The target is a heme-binding protein from Actinomycetes.

Target sequence: MREPLSYEIAHGAALAALEAGRAEGHKVCAVVVNRSGVTKVLLSDDGVGLLGVETARRKAYTSAVSGVPTAKFAAFAASPQMEVAPPHLVDANLLPVAGGVPIVTADGEVIGAIGVGGADDTTDDRIAHQARESVAKIVA

Starting binder: MITYKDINEIRDAAFDVMASKLTHKEKIAKLERFISILEANPPNEGLILTRNIAKQILQAAKNALAREQ

The two are predicted to dock like this:
Amino acid sequence: MREPLSYEIAHGAALAALEAGRAEGHKVCAVVVNRSGVTKVLLSDDGVGLLGVETARRKAYTSAVSGVPTAKFAAFAASPQMEVAPPHLVDANLLPVAGGVPIVTADGEVIGAIGVGGADDTTDDRIAHQARESVAKIVA
Amino acid sequence: MITYKDINEIRDAAFDVMASKLTHKEKIAKLERFISILEANPPNEGLILTRNIAKQILQAAKNALAREQ
């Protein structure tokens, strides 16, 4: 099986997320998963609680299986057509909350995802995007 | 030949269509067109994921239309 997301790339992305969080005065957890949703790296800054860690994991999972940022998945999940059977009630690992983004190569291949938890949703999402951008420089 | 970027755009569009204010019938029509484009191309992992997601979204739109009737 081909696995383009190395542990070195995954670790670099997770570390960039913690650094970005600290630069904004936040301590976060970052989880990086491959395309199958398998955790490659989990880095939890000191003091991040269980909720921050668990949401980071589920945001990474959600972005990996959907192939989109979890902010976009959240808008989809809130649509009227999903009211009766919200996707996160069907798959309990899904979390329709901003803070997860796909990891993408220069030519557009989705190779995994990163999820960030521990701050508010908007801050988590900004940090996740910053971490993805740091990987784009490494993978290019 | 379809690129990864084309596939990503279709996937983004499928989620955007479902989140839009289009009617159920309009959503169904757009999603069916996306699936047709994907099925006309040789598969790769990103295409398969996108096709499967688009089919799931399509089914949700069809269910919503049926509930109105």

All structures and outcomes described here are computed predictions, not measurements.

The first mutant is R11F, in helix 1 of the binder. R11 hydrogen-bonds to the backbone of target G67 and lies against G67 and V68. The replacement is predicted to be severely damaging relative to the starting design. No reliable binding pose emerges, probably because a phenyl ring cannot donate the hydrogen bond this loop accepts.

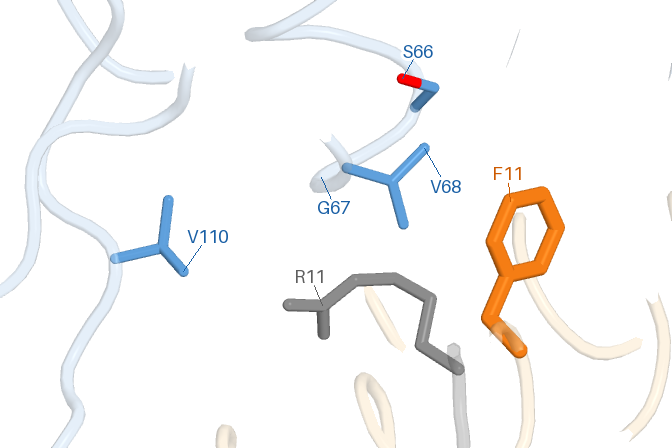
R11F overlaid on the earlier pose near target G67 and V68, with the old side chain gray, the new one orange and target residues blue. In every panel, a dashed line is a polar contact in that particular model; the discussion ignores those that don't recur across predictions.

K5I changes a helix 1 lysine that rests against target D107. Predicted affinity falls sharply, and the binder's placement becomes uncertain. A flexible, positive side chain likely suits this acidic loop better than a branched hydrocarbon.

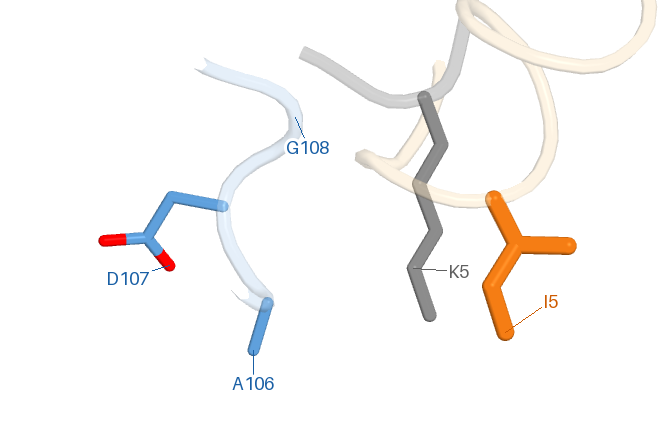
K5I beside target A106, D107 and G108.

In helix 2, H24D replaces a histidine that touches and hydrogen-bonds to target Q81. This is predicted to be damaging. There is no dependable pose to inspect, but aspartate adds a negative charge and cannot donate a hydrogen bond, either of which might disturb the pairing.

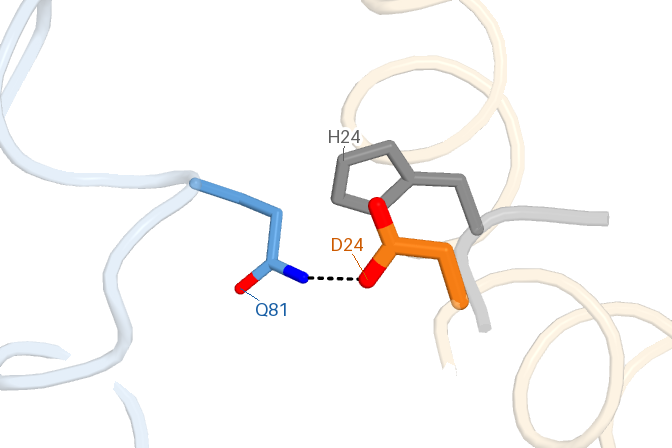
H24D with target Q81.

R11T puts threonine in place of the arginine that reaches target G67 and V68. Predicted affinity falls steeply, and the complex is poorly defined. Threonine can donate a hydrogen bond, but is probably too short to deliver it to the G67 backbone.

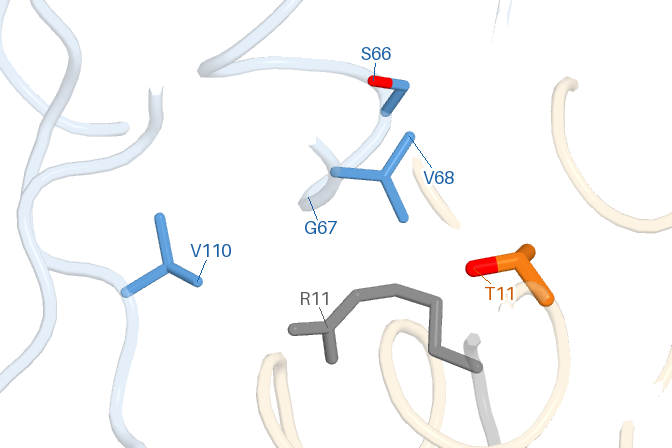
R11T near target S66, G67, V68 and V110.

L49Y alters a helix 3 leucine that only grazes target A64, V65 and G67. The mutant is predicted to be damaging, so the starting design remains the running best. No clear pose explains the loss, though there may be too little room for tyrosine.

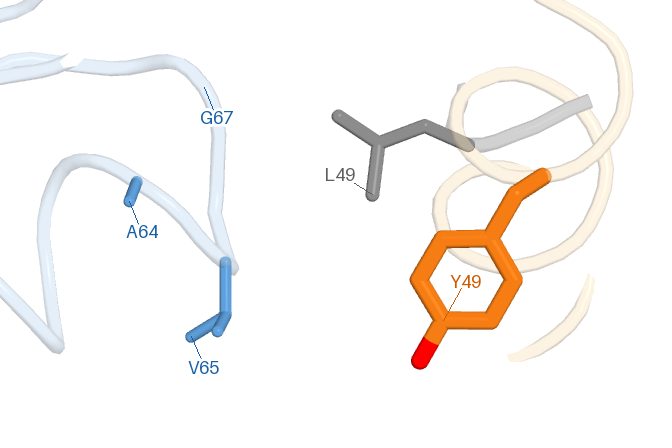
L49Y overlaid on the earlier pose beside target A64, V65 and G67.

G46E adds a side chain at a helix 3 position with no consistent target contact. Predicted affinity rises, and this mutant becomes the running best. E46 forms a salt bridge with target R35, while binder E45 loses its own. Position 46 may present the charge at a better angle, and glutamate also favors a helix more than glycine does. Binder R11 now lies near R35, a meeting of like charges that E46 may soften.

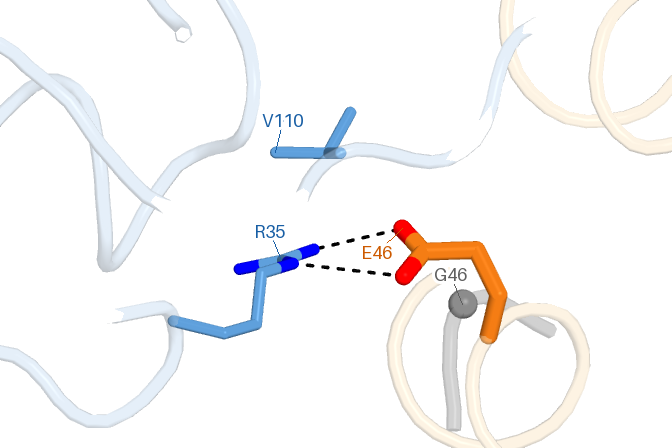
G46E with target R35 and V110.

Further along helix 3, I57F replaces an isoleucine that leans on target F76. The change is predicted to be advantageous and joins G46E in the running best. F57 still meets F76, although binder I53 loses contact with target S66. The broader aromatic surface plausibly fits the target's ring better.

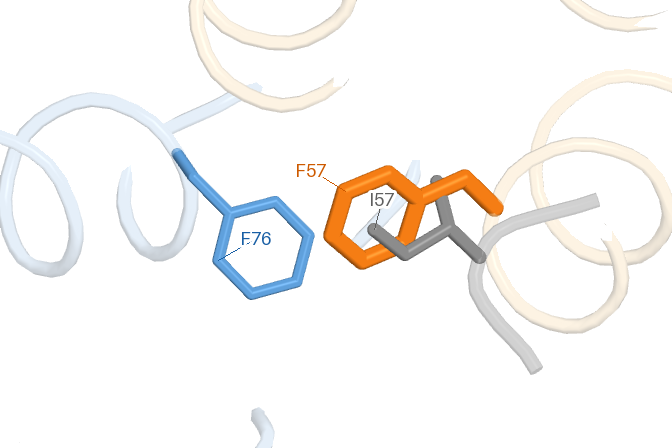
I57F against target F76.

F15W enlarges the helix 1 ring that nestles among target V68, K72, F73 and F76. Predicted affinity falls far below that of the running best. Tryptophan keeps those neighbors and hydrogen-bonds to the backbone of target S66, and binder A19 now touches F76. However, target Q81 loses its contacts with binder M18 and A64 and its hydrogen bond with H24. The larger ring seems to shift the binder, gaining local contacts at the expense of those around Q81.

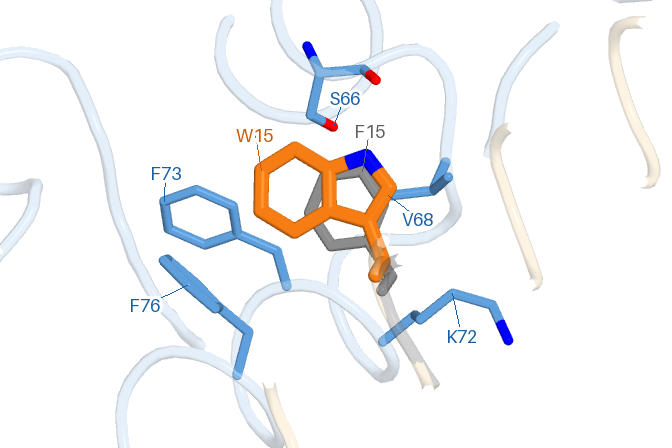
F15W among target S66, V68, K72, F73 and F76.

F15K puts a charged chain in place of the same ring, amid target V68, K72, F73 and F76. It is predicted to be highly damaging and yields no convincing pose. Lysine would likely give up the aromatic packing while bringing a positive charge close to K72.

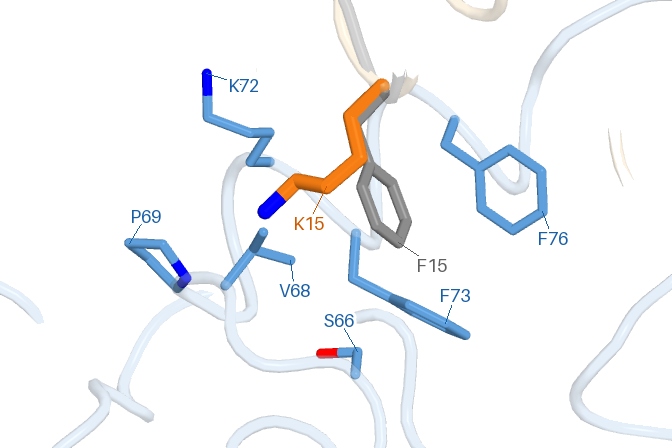
F15K overlaid on the earlier pose among target V68, K72, F73 and F76.

Near the start of helix 1, Y4K replaces a tyrosine lying along target D107, G108 and E109. Predicted affinity falls. Lysine still touches G108 and E109, but loses D107 and forms no salt bridge. Opposite charge alone apparently does not make up for reduced contact with this loop.

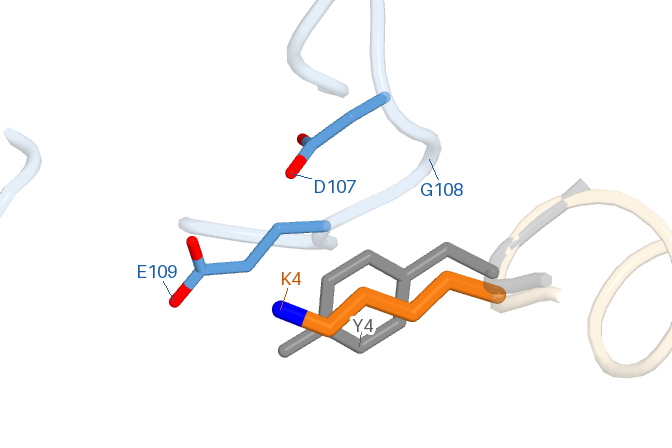
Y4K along target D107, G108 and E109.

M18N changes the helix 1 methionine that contacts target F76 and Q81. The replacement is predicted to be very damaging, and the binder finds no well-defined position. Short, polar asparagine is probably a poor substitute for a long nonpolar chain against F76.

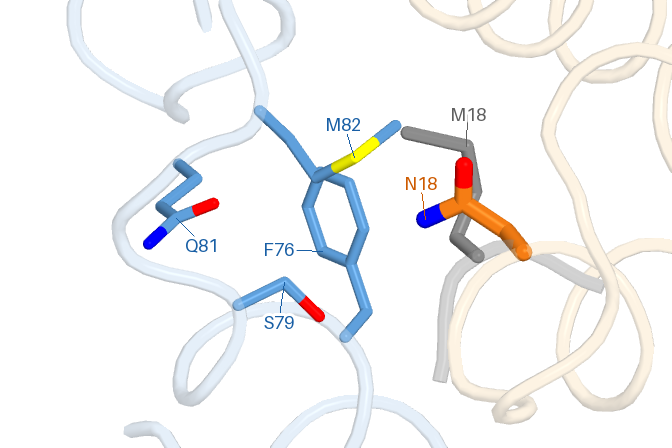
M18N near target F76, S79, Q81 and M82.

N8R lengthens a helix 1 residue that hydrogen-bonds to the backbone of target G108. A large fall in predicted affinity follows. Arginine rests on target V104 instead, and binder R11 also loses its bond to the target G67 backbone. The compact asparagine appears to give a spacing that lets these backbone bonds form together.

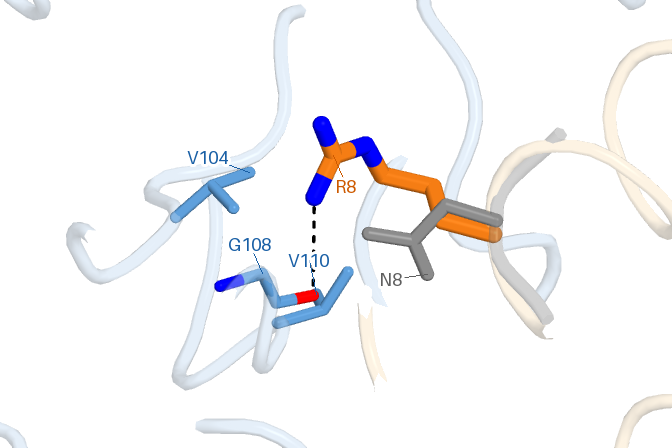
N8R with target V104, G108 and V110.

H24S shrinks the helix 2 histidine that touches and hydrogen-bonds to target Q81. This is predicted to be advantageous, and the running best now carries H24S/G46E/F57's parent replacement I57F. Serine keeps the hydrogen bond without the ring's packing, while binder D12 drops its contact with target K72. A small, neutral hydrogen-bond partner may fit Q81 more easily than either histidine or charged aspartate.

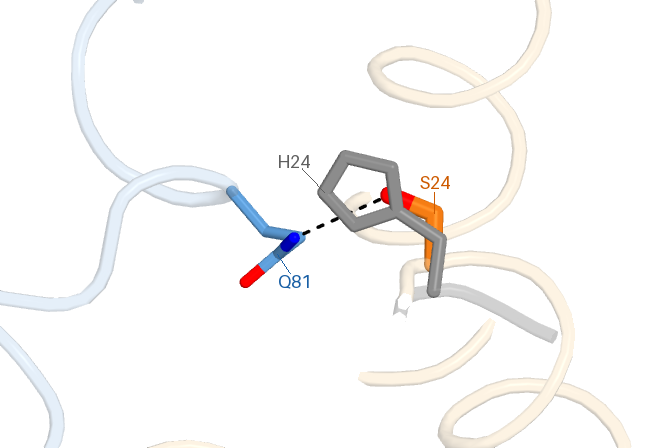
H24S with target Q81.

M18Q swaps the methionine against target F76 and Q81 for a polar residue of similar length. Predicted affinity falls heavily. Glutamine reaches F76 but no longer touches Q81. Together with M18N, this suggests that the site needs methionine's nonpolar character, and that reach alone is not enough.

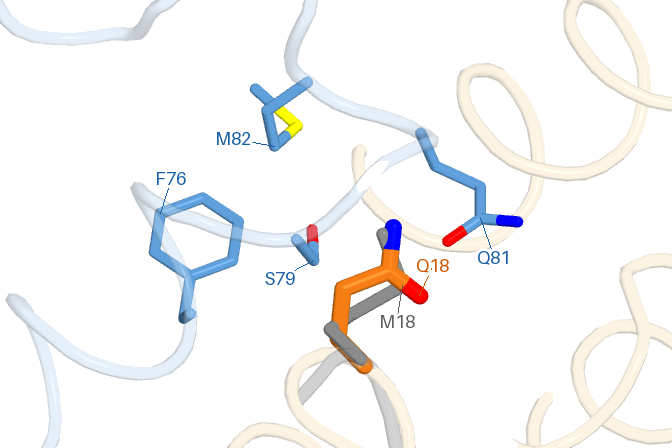
M18Q near target F76, S79, Q81 and M82.

A19V adds bulk to a helix 1 alanine that sits against target A75. The mutant is predicted to be strongly damaging. Valine touches target F76 as well as A75, and binder D12 gains a salt bridge with target K72, so the contacts do not explain the loss. A beta-branched side chain may crowd the site or destabilize the helix.

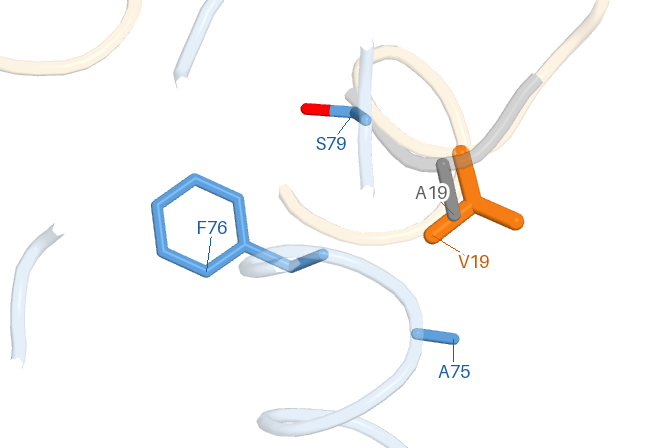
A19V beside target A75, F76 and S79.

Y4N exchanges the tyrosine along target D107, G108 and E109 for a small amide. It is predicted to be tolerated, with about the same affinity, and the running best keeps Y4. Asparagine hydrogen-bonds to the D107 backbone and touches G108, while binder K5 loses D107. Elsewhere, binder D12 meets target K72, binder E46 touches target E109, and binder E45 comes near that residue's like charge. These gains and losses may roughly cancel.

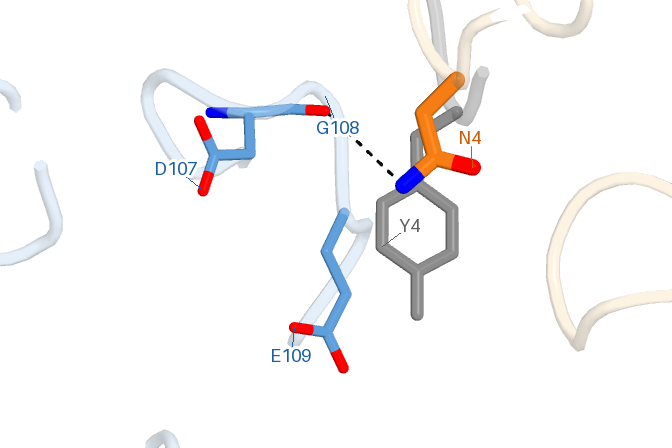
Y4N along target D107, G108 and E109.

A19T places threonine where alanine meets target A75. Predicted affinity falls greatly. The A75 contact persists, leaving no evident cause at the interface. Threonine shares valine's beta branch, which again suggests crowding or a less stable helix.

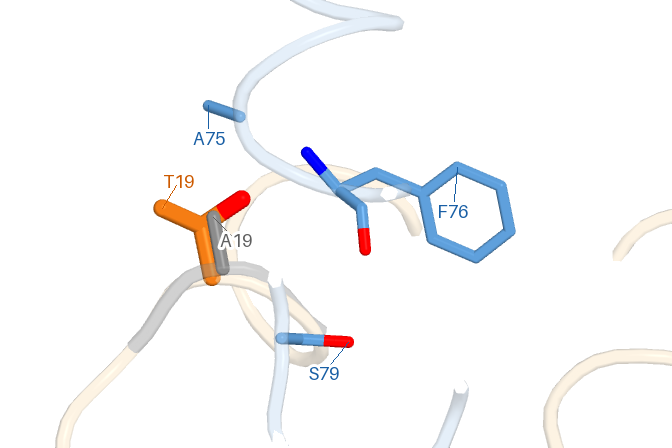
A19T beside target A75, F76 and S79.

The best design overall is H24S/G46E/I57F, with a confidently modelled interface and a predicted affinity far above that of the start.

Final binder: MITYKDINEIRDAAFDVMASKLTSKEKIAKLERFISILEANPPNEELILTRNIAKQFLQAAKNALAREQ

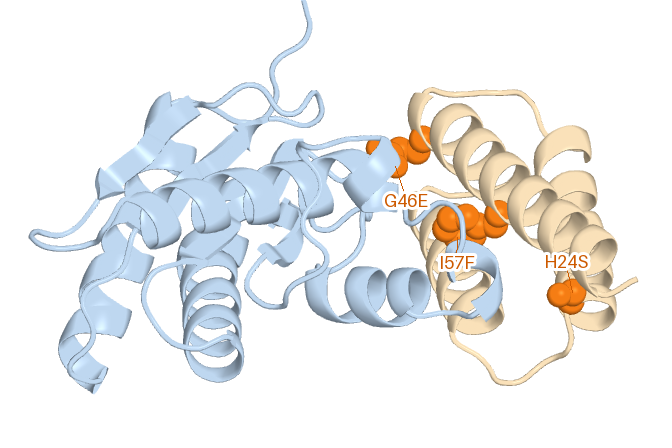
The final complex, with the target pale blue, the binder pale orange and the side chains of H24S/G46E/I57F as orange spheres.

The predictions favor a nonpolar center built around target F76. Binder F15 fits among target V68, K72, F73 and F76, with a flexible, hydrophobic M18 and an aromatic F57 also against F76, and a small A19 facing target A75.

Around that center, they favor polar side chains of suitable length. Binder N8 bonds to the backbone of target G108, the long R11 to that of S66 and G67, and K5 to that of A106 while lying against D107. A small, neutral S24 joins binder K27 in hydrogen bonding to target Q81. Acidic binder residues D16 and E46 pair with target K72 and R35, respectively, although D16 and K27 are untested by replacement. Position 4 accepts tyrosine or asparagine, both of which contact target D107.

On the binder, the predictions disfavor extra bulk or positive charge at 15, polar amides at 18 and beta branching at 19. They also argue against lysine at 4, isoleucine at 5, arginine at 8, aspartate at 24, tyrosine at 49 and giving up the arginine at 11.